The target is the N-terminal Rossmann domain of ketol-acid reductoisomerase (NADP(+)) from Thermosynechococcus vestitus, an enzyme of branched-chain amino acid synthesis.

Target sequence: ARMYYDADAQLELLKDKTIAIIGYGSQGHAHALNLRDSGLNVVVGLYAGSRSAERARAEGLAVHPVAEAAKMADWIMILLPDEVQRVVYEQEIAPHLQPGNVLSFAHGFNIHFGQIVPPAHVDVVMVAPKGPGHLVRRTYAQGEGVPCLFAVYQDASGQARDLAMAYAKGIGGTRAGILET

Starting binder, a helical 94-residue minibinder: SRKEVVENYLAFFELMFRQALKLFNDDPADDVFELSEYGLNNIFEFHHENRQYIKNPKSYDAMLELRKALKAKDKKLVKKAIYELIKQIKKELA

Modelled complex:
């Protein structure tokens, strides 16, 4: 078995990247706040009129329409319900994916079952904290973390694995342990 | 191999329960109940799907005791059941 911890991950790989968190629910707020508190550049992508936008802005996070967030980001993390991910991806995210981008998910369903088929020129990873989102946030704030699973589905850059581990560190997962699946 | 995958996940579950214990001991806000229940639900599902690869029946017994302790909201029993579950997972991996 191969578990990875803080010493195994290089947060600095993300220091110059803009990370768009698409969705601001249980997992989305935890990812966005943890990554920002790790010193990373985070924006939130939401639909116009989303009630979640008020909560995100109250925390000091920049909020944009999904397409705008995707266009400005180097890393697009989709934290929407599985059933709407395909439509949002196709309409708002896919047109903006560029070489060097990372597309990521907290569940593998849409990638594994071919519902989302990203272009060959982007990295595709999963980073999945295995705990309720509010505890992902709360444990991070207390100096701890929630263990994560992670996977590389597509490695266009040659760095996808290290980037996924850096993201997991940014949300506190490597404090507790992460498992590559 | 499927056996290796099962062993990796069992090690991961041990880690989840150790982190629940660590948080409980370091933070008296009772987060241990919710995180433990989350971990328990996940390991029950895992056992259901992988029963032929898990040889130690005492790990399942420990899972049942943890569920009982969580229902009772009894911190001492939850802690005891988590220690026992970790012990049995380690025996499976030995």

The site spans the target's K130–P132 loop, the helix bearing L135 and R138, the E144–P147 loop, and a nonpolar patch around M3, L149 and L179. All structures and binding outcomes here are computational estimates, and none has been measured. Each design is made from the template, the best sequence so far. Substitutions are always in the binder.

## Design 1

The substitutions are M16Q, D26R and Y38M. M16 rests on target K130 and P147, D26 has no steady partner, and Y38 covers target K130–P132, hydrogen-bonding to the G131 backbone. Introducing them slightly raises predicted affinity, and this becomes the template.

Q16 hydrogen-bonds to the target's K130 backbone, while R26 bonds to Q142 and forms a salt bridge with E144. These gains may offset the smaller reach of M38, which misses K130.

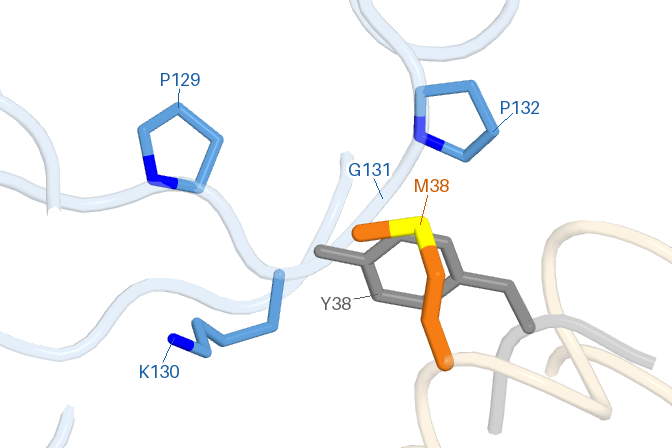
Y38M beside target P129–P132, with the old side chain gray, the new one orange and target residues blue. Each close-up shows one of several predicted models, with close polar atoms joined by dashes; the discussion ignores those that don't recur across predictions.

## Design 2

Next are Q16Y, M38Y and S59I. Q16 bonds to the target's K130 backbone, M38 touches G131 and P132, and S59 makes no steady contact. The predicted effect on binding is favorable, and all three carry forward.

Y16 keeps the backbone bond and lies against target K130 and P147, Y38 regains K130, and I59 stays unengaged. The rings plausibly bury more surface, though neither is tested alone here.

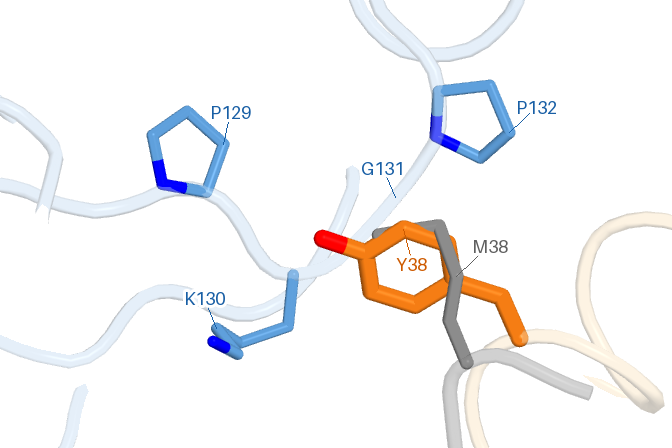
M38Y beside target P129–P132.

## Design 3

Y9W replaces a tyrosine lying on target L149 and T181. Predicted affinity for the target: worsened. Design 2 remains the template.

W9 retains only L149, and binder L15 loses target P147. The larger ring may shift the first helix.

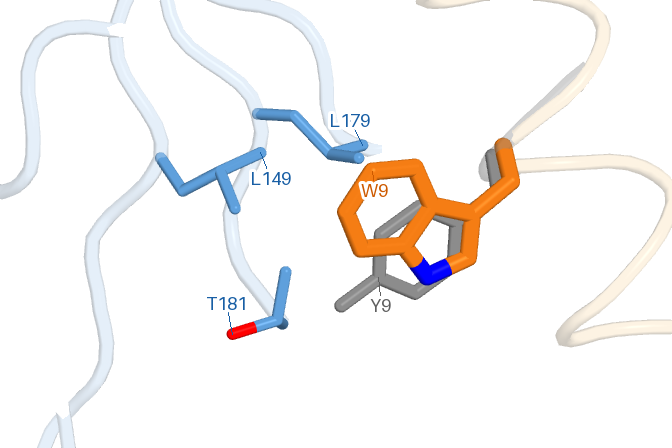
Y9W with target L149, L179 and T181.

## Design 4

Y9F, E34L and L35M come together. On the target, Y9 touches L149 and T181, E34 touches P132 and bonds to H134, and L35 meets L135 and V146. The modelled complex appears about as stable as the template, which stays.

F9 adds target L179, L34 disengages, and M35 trades V146 for P147. Gains and losses may cancel.

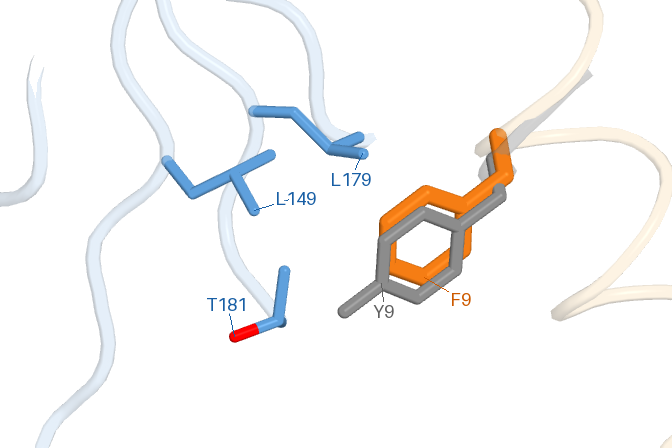
Y9F with target L149, L179 and T181.

## Design 5

This design combines Y9F, Y38M and K91R. Y9 sits on target L149 and T181, Y38 on K130–P132, and K91 has no steady partner. Introducing them sharply lowers predicted affinity.

F9 keeps its partners and R91 gains none, but M38 loses target K130 and binder Y16 loses P147. Position 38 is the likeliest cause, although it is not isolated.

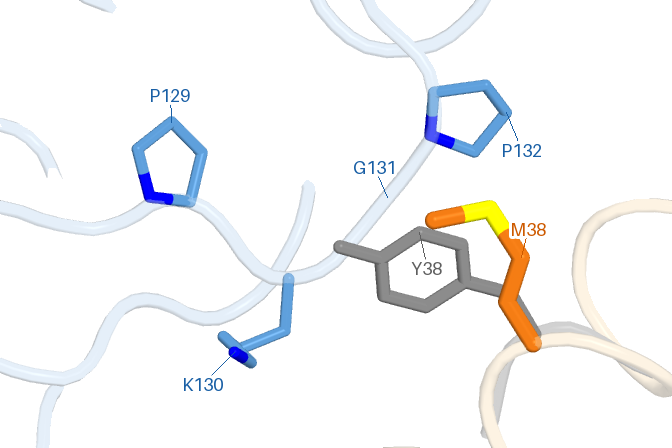
Y38M against target P129–P132.

## Design 6

The substitutions are N8H, E34L and Y38L. N8 grazes target R2 and L179, E34 engages P132 and H134, and Y38 covers K130–P132. The computed effect on binding is strongly detrimental.

H8 bonds to the target's A1 backbone, while L34 and L38 reach only P132. Since E34L is tolerated in design 4, the missing ring at 38 is the stronger suspect.

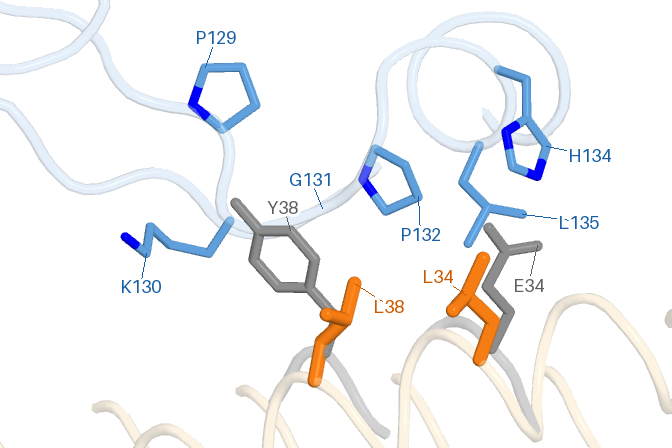
Y38L and E34L with target P129–P132, H134 and L135.

## Design 7

L15S replaces a leucine touching target M3, Y5, P147 and G177. Predicted affinity: maintained, with no change of template.

S15 hydrogen-bonds to target Y5, and binder N8 to the A1 backbone, perhaps compensating for the lost nonpolar contact.

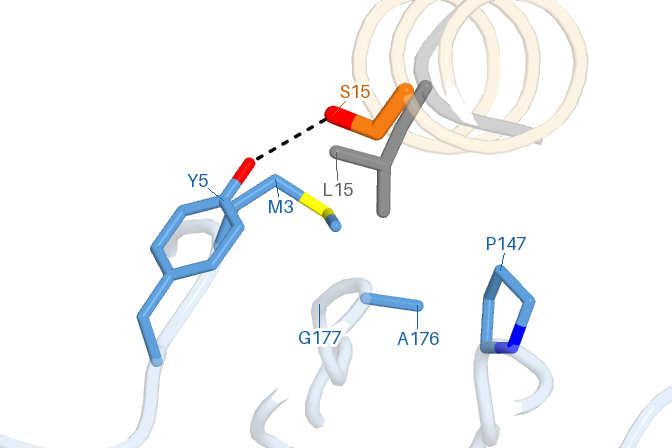
L15S among target M3, Y5, P147, A176 and G177.

## Design 8

Q19K changes a glutamine that hydrogen-bonds to target E144 and the G145 backbone and rests on P147 and A176. Carrying it, the modelled complex appears less stable than the template.

K19 keeps the backbone bond and forms a salt bridge with E144, but leaves P147 and A176. A charge pair apparently cannot replace glutamine's close fit.

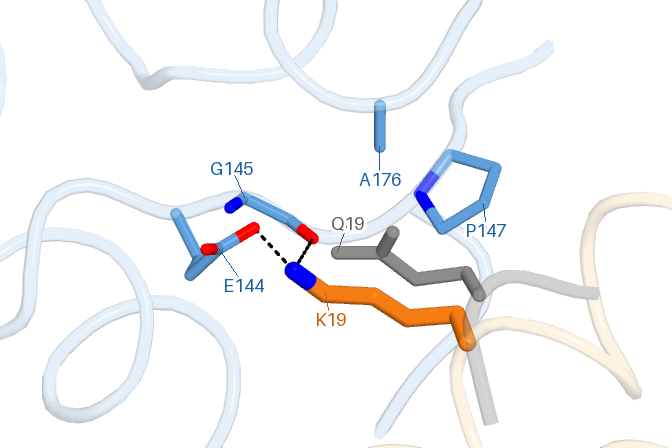
Q19K with target E144, G145, P147 and A176.

## Design 9

N8D, L15V and Y38M come together. N8 skims target R2 and L179, L15 meets M3, Y5, P147 and G177, and Y38 covers K130–P132. Introducing them slightly lowers predicted affinity.

V15 reaches only target M3, and M38 again loses K130. A new salt bridge from D8 to target R2 may help explain why the penalty is milder than in design 5.

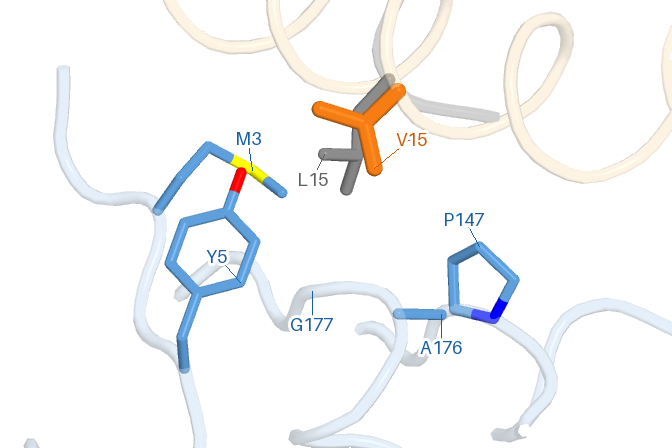
L15V among target M3, Y5, P147, A176 and G177.

## Design 10

Y16F alters a tyrosine that lies on target K130 and P147 and bonds to the K130 backbone. The predicted effect on binding is neutral, and the template keeps Y16.

F16 loses the bond but holds both partners, suggesting that the hydroxyl is dispensable.

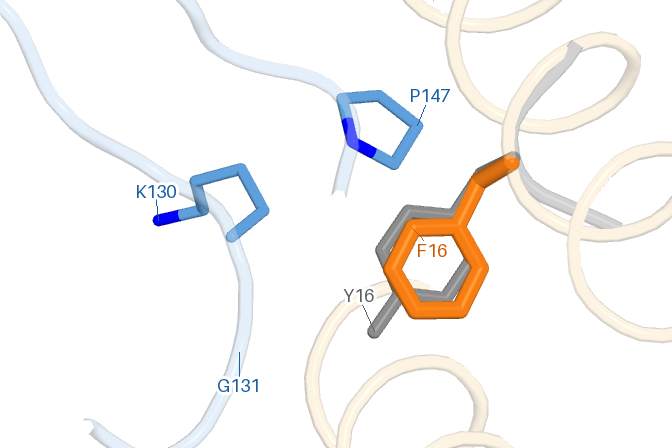
Y16F with target K130, G131 and P147.

## Design 11

Next are Y9I, F12W and L23N. Y9 touches target L149 and T181, and L23 touches T139 and E144. F12 nestles among target M3, K130, P147, C148, L149 and L179. Predicted affinity: greatly worsened.

The binder cannot be placed reliably, so no new contacts can be read. Tryptophan may overfill the space around position 12, but any of the three could contribute.

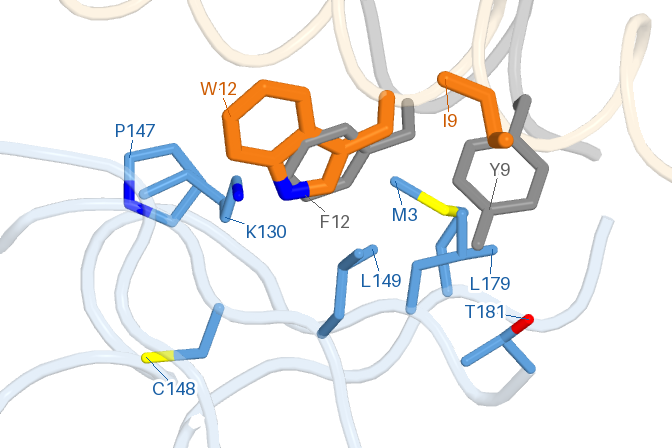
F12W and Y9I with target M3, K130, P147–L149, L179 and T181.

## Design 12

N8Y replaces an asparagine in light contact with target R2 and L179. With it, the modelled complex appears as stable as the template, which is retained.

Y8 leans on target R2 while binder L15 loses M3, an exchange that seems to bring little.

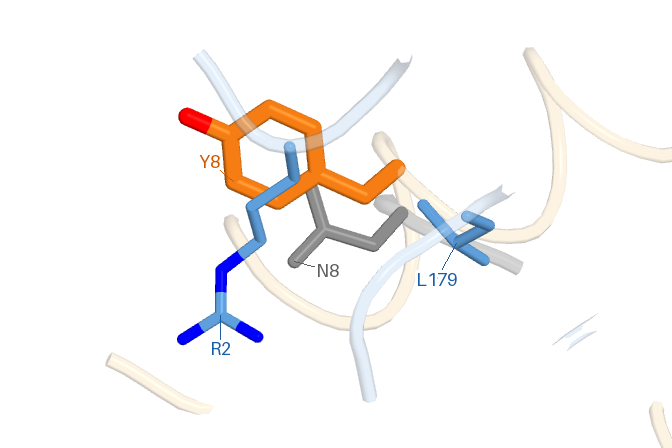
N8Y with target R2 and L179.

## Design 13

This design combines A11K, Q19S and L35W. A11 grazes target M3, Q19 engages E144, G145, P147 and A176, and L35 meets L135 and V146. Introducing them greatly lowers predicted affinity.

K11 finds no steady partner, S19 loses the hydrogen bonds, and W35 adds target P147. Binder K22 and L23 also lose packing against E144. Serine is probably too short, though tryptophan's bulk may also matter.

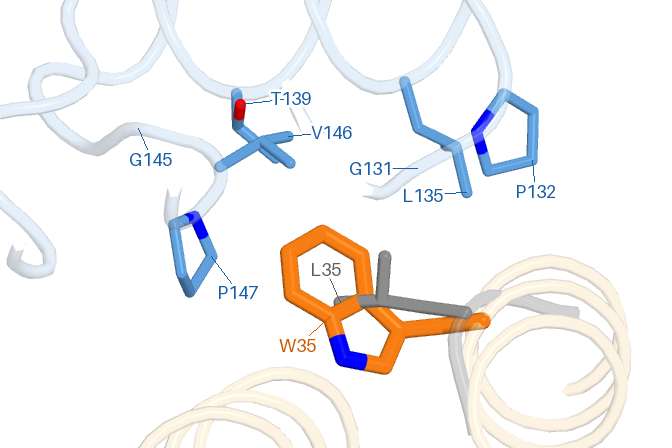
L35W with target G131, P132, L135, T139 and G145–P147.

## Design 14

L35M alone changes the leucine resting on target L135 and V146. The computed effect on binding is neutral, and the template stays.

M35 only brushes target L135 and P147, so somewhat looser packing here seems tolerable.

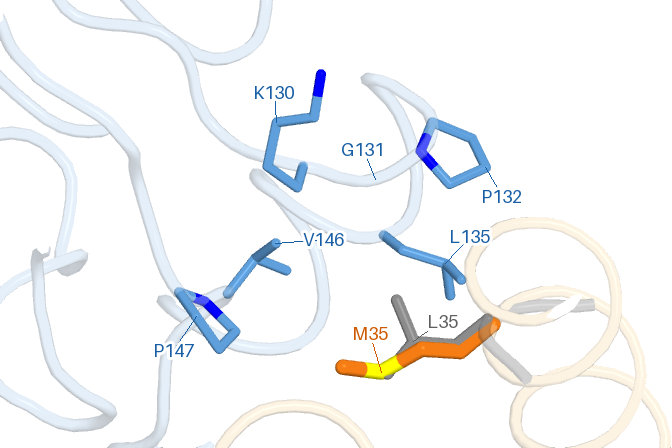
L35M with target K130–P132, L135, V146 and P147.

## Design 15

D27L replaces an aspartate, in the loop after the first helix, that just reaches target Q142. Predicted affinity: improved. This becomes the template.

L27 lies against target R138. Arginine's long side chain offers a packing surface as well as a charge, which leucine probably exploits.

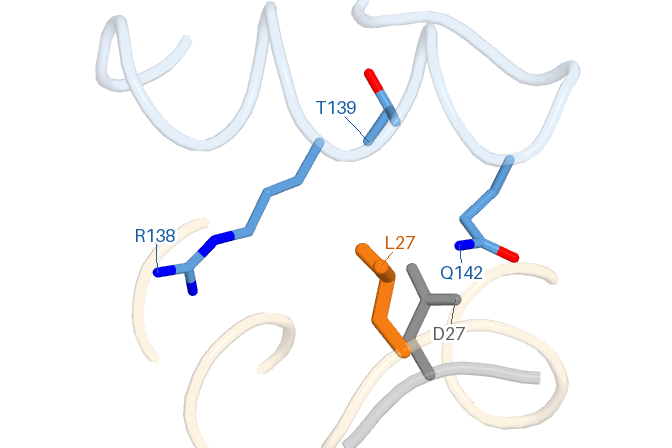
D27L with target R138, T139 and Q142.

## Design 16

The substitutions are R26V, N42E and R51P. R26 pairs with target E144 and bonds to the Q142 backbone, N42 skims K130, and R51 has no steady partner. The modelled complex appears as stable as the template, which stays.

V26 rests on target Q142 and E144, E42 forms a salt bridge with K130, and P51 remains unengaged. The new charge pair may replace the old.

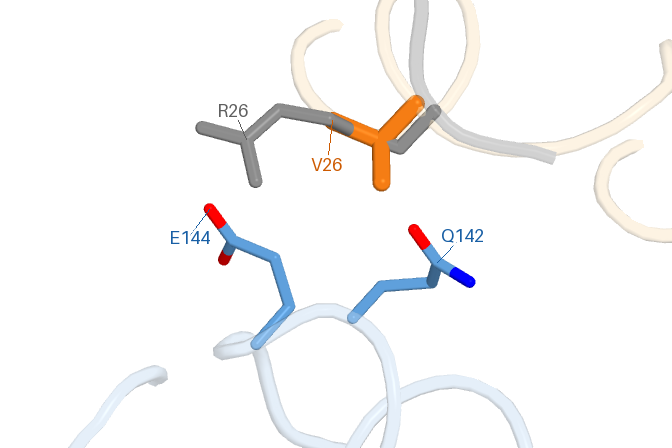
R26V with target Q142 and E144.

## Design 17

D31S changes an aspartate that touches target L135 and forms a salt bridge with R138. Introducing it keeps predicted affinity level, and it is not carried forward.

S31 hydrogen-bonds to R138, which binder P28 now also touches. A neutral polar side chain seems sufficient.

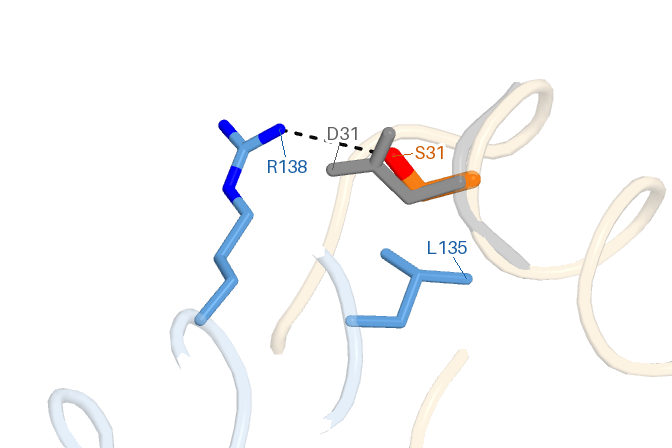
D31S with target L135 and R138.

## Design 18

Y16E, R26N and D31E come together. Y16 engages target K130 and P147, R26 engages Q142 and E144, and D31 meets L135 and R138. The predicted effect on binding is neutral, leaving the template unchanged.

E16 retains only target P147, N26 makes faint contact, and E31 preserves the R138 salt bridge. The contacts do not explain why these losses cost so little.

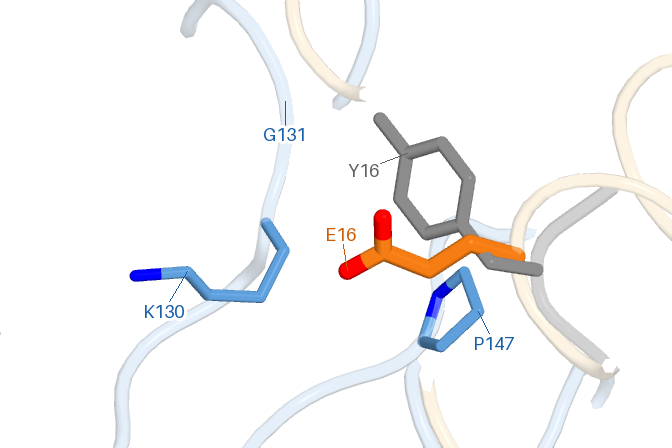
Y16E with target K130, G131 and P147.

## Design 19

This design combines L23N, E34M and L35V. L23 lies on target T139 and E144, E34 engages P132, H134 and L135, and L35 meets L135 and V146. Predicted affinity: greatly worsened.

N23 leaves target T139, M34 touches H134 without a hydrogen bond, and V35 loses V146. Binder Q19 also loses its bonds to E144 and G145. Replacing both leucines may loosen the hold on that loop.

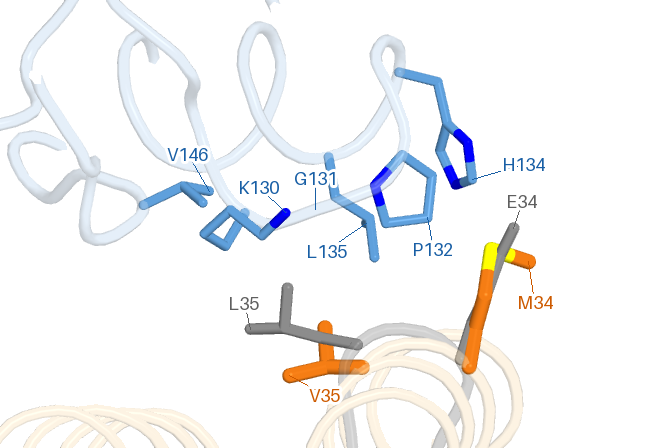
E34M and L35V with target K130–P132, H134, L135 and V146.

## The resulting binder

Design 15 is the best overall, with predicted binding far better than the start. It carries M16Y, D26R, D27L and S59I, with Y38 restored.

Final sequence: SRKEVVENYLAFFELYFRQALKLFNRLPADDVFELSEYGLNNIFEFHHENRQYIKNPKIYDAMLELRKALKAKDKKLVKKAIYELIKQIKKELA

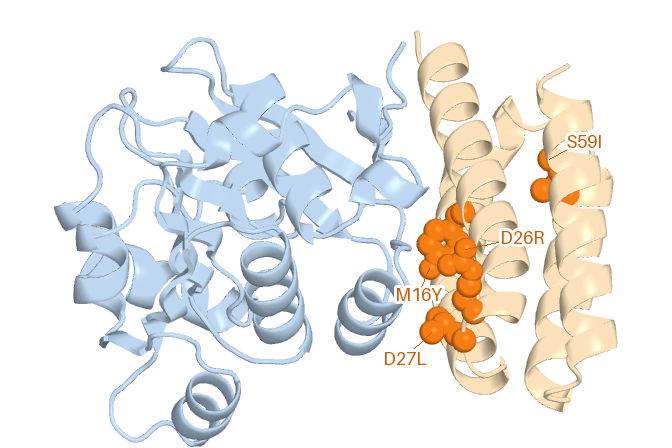
The final complex, with the target pale blue, the binder pale orange and side chains that differ from the start as orange spheres.

## What the target wants

On the binder's first helix, the predictions favor F12 in the hollow around target P147 and L149, with tyrosine or perhaps phenylalanine at 9. They favor glutamine at 19, which both bonds to and fits against the target's E144–P147 loop, and leucine at 27 against target R138. Combined substitutions also point to tyrosine at 38 across target K130–P132, leucine at 23, and leucine or methionine at 35.

A ring at 16 accompanies a gain, though glutamate is tolerated there in one combination. Positions 8, 15, 26 and 31 accept varied side chains, and the salt bridges at 26 and 31 appear replaceable.

The predictions argue most directly against tryptophan at 9 and lysine at 19. With less certainty, they also disfavor removing the ring at 38, enlarging 12, shortening 19, placing asparagine at 23, or using tryptophan or valine at 35.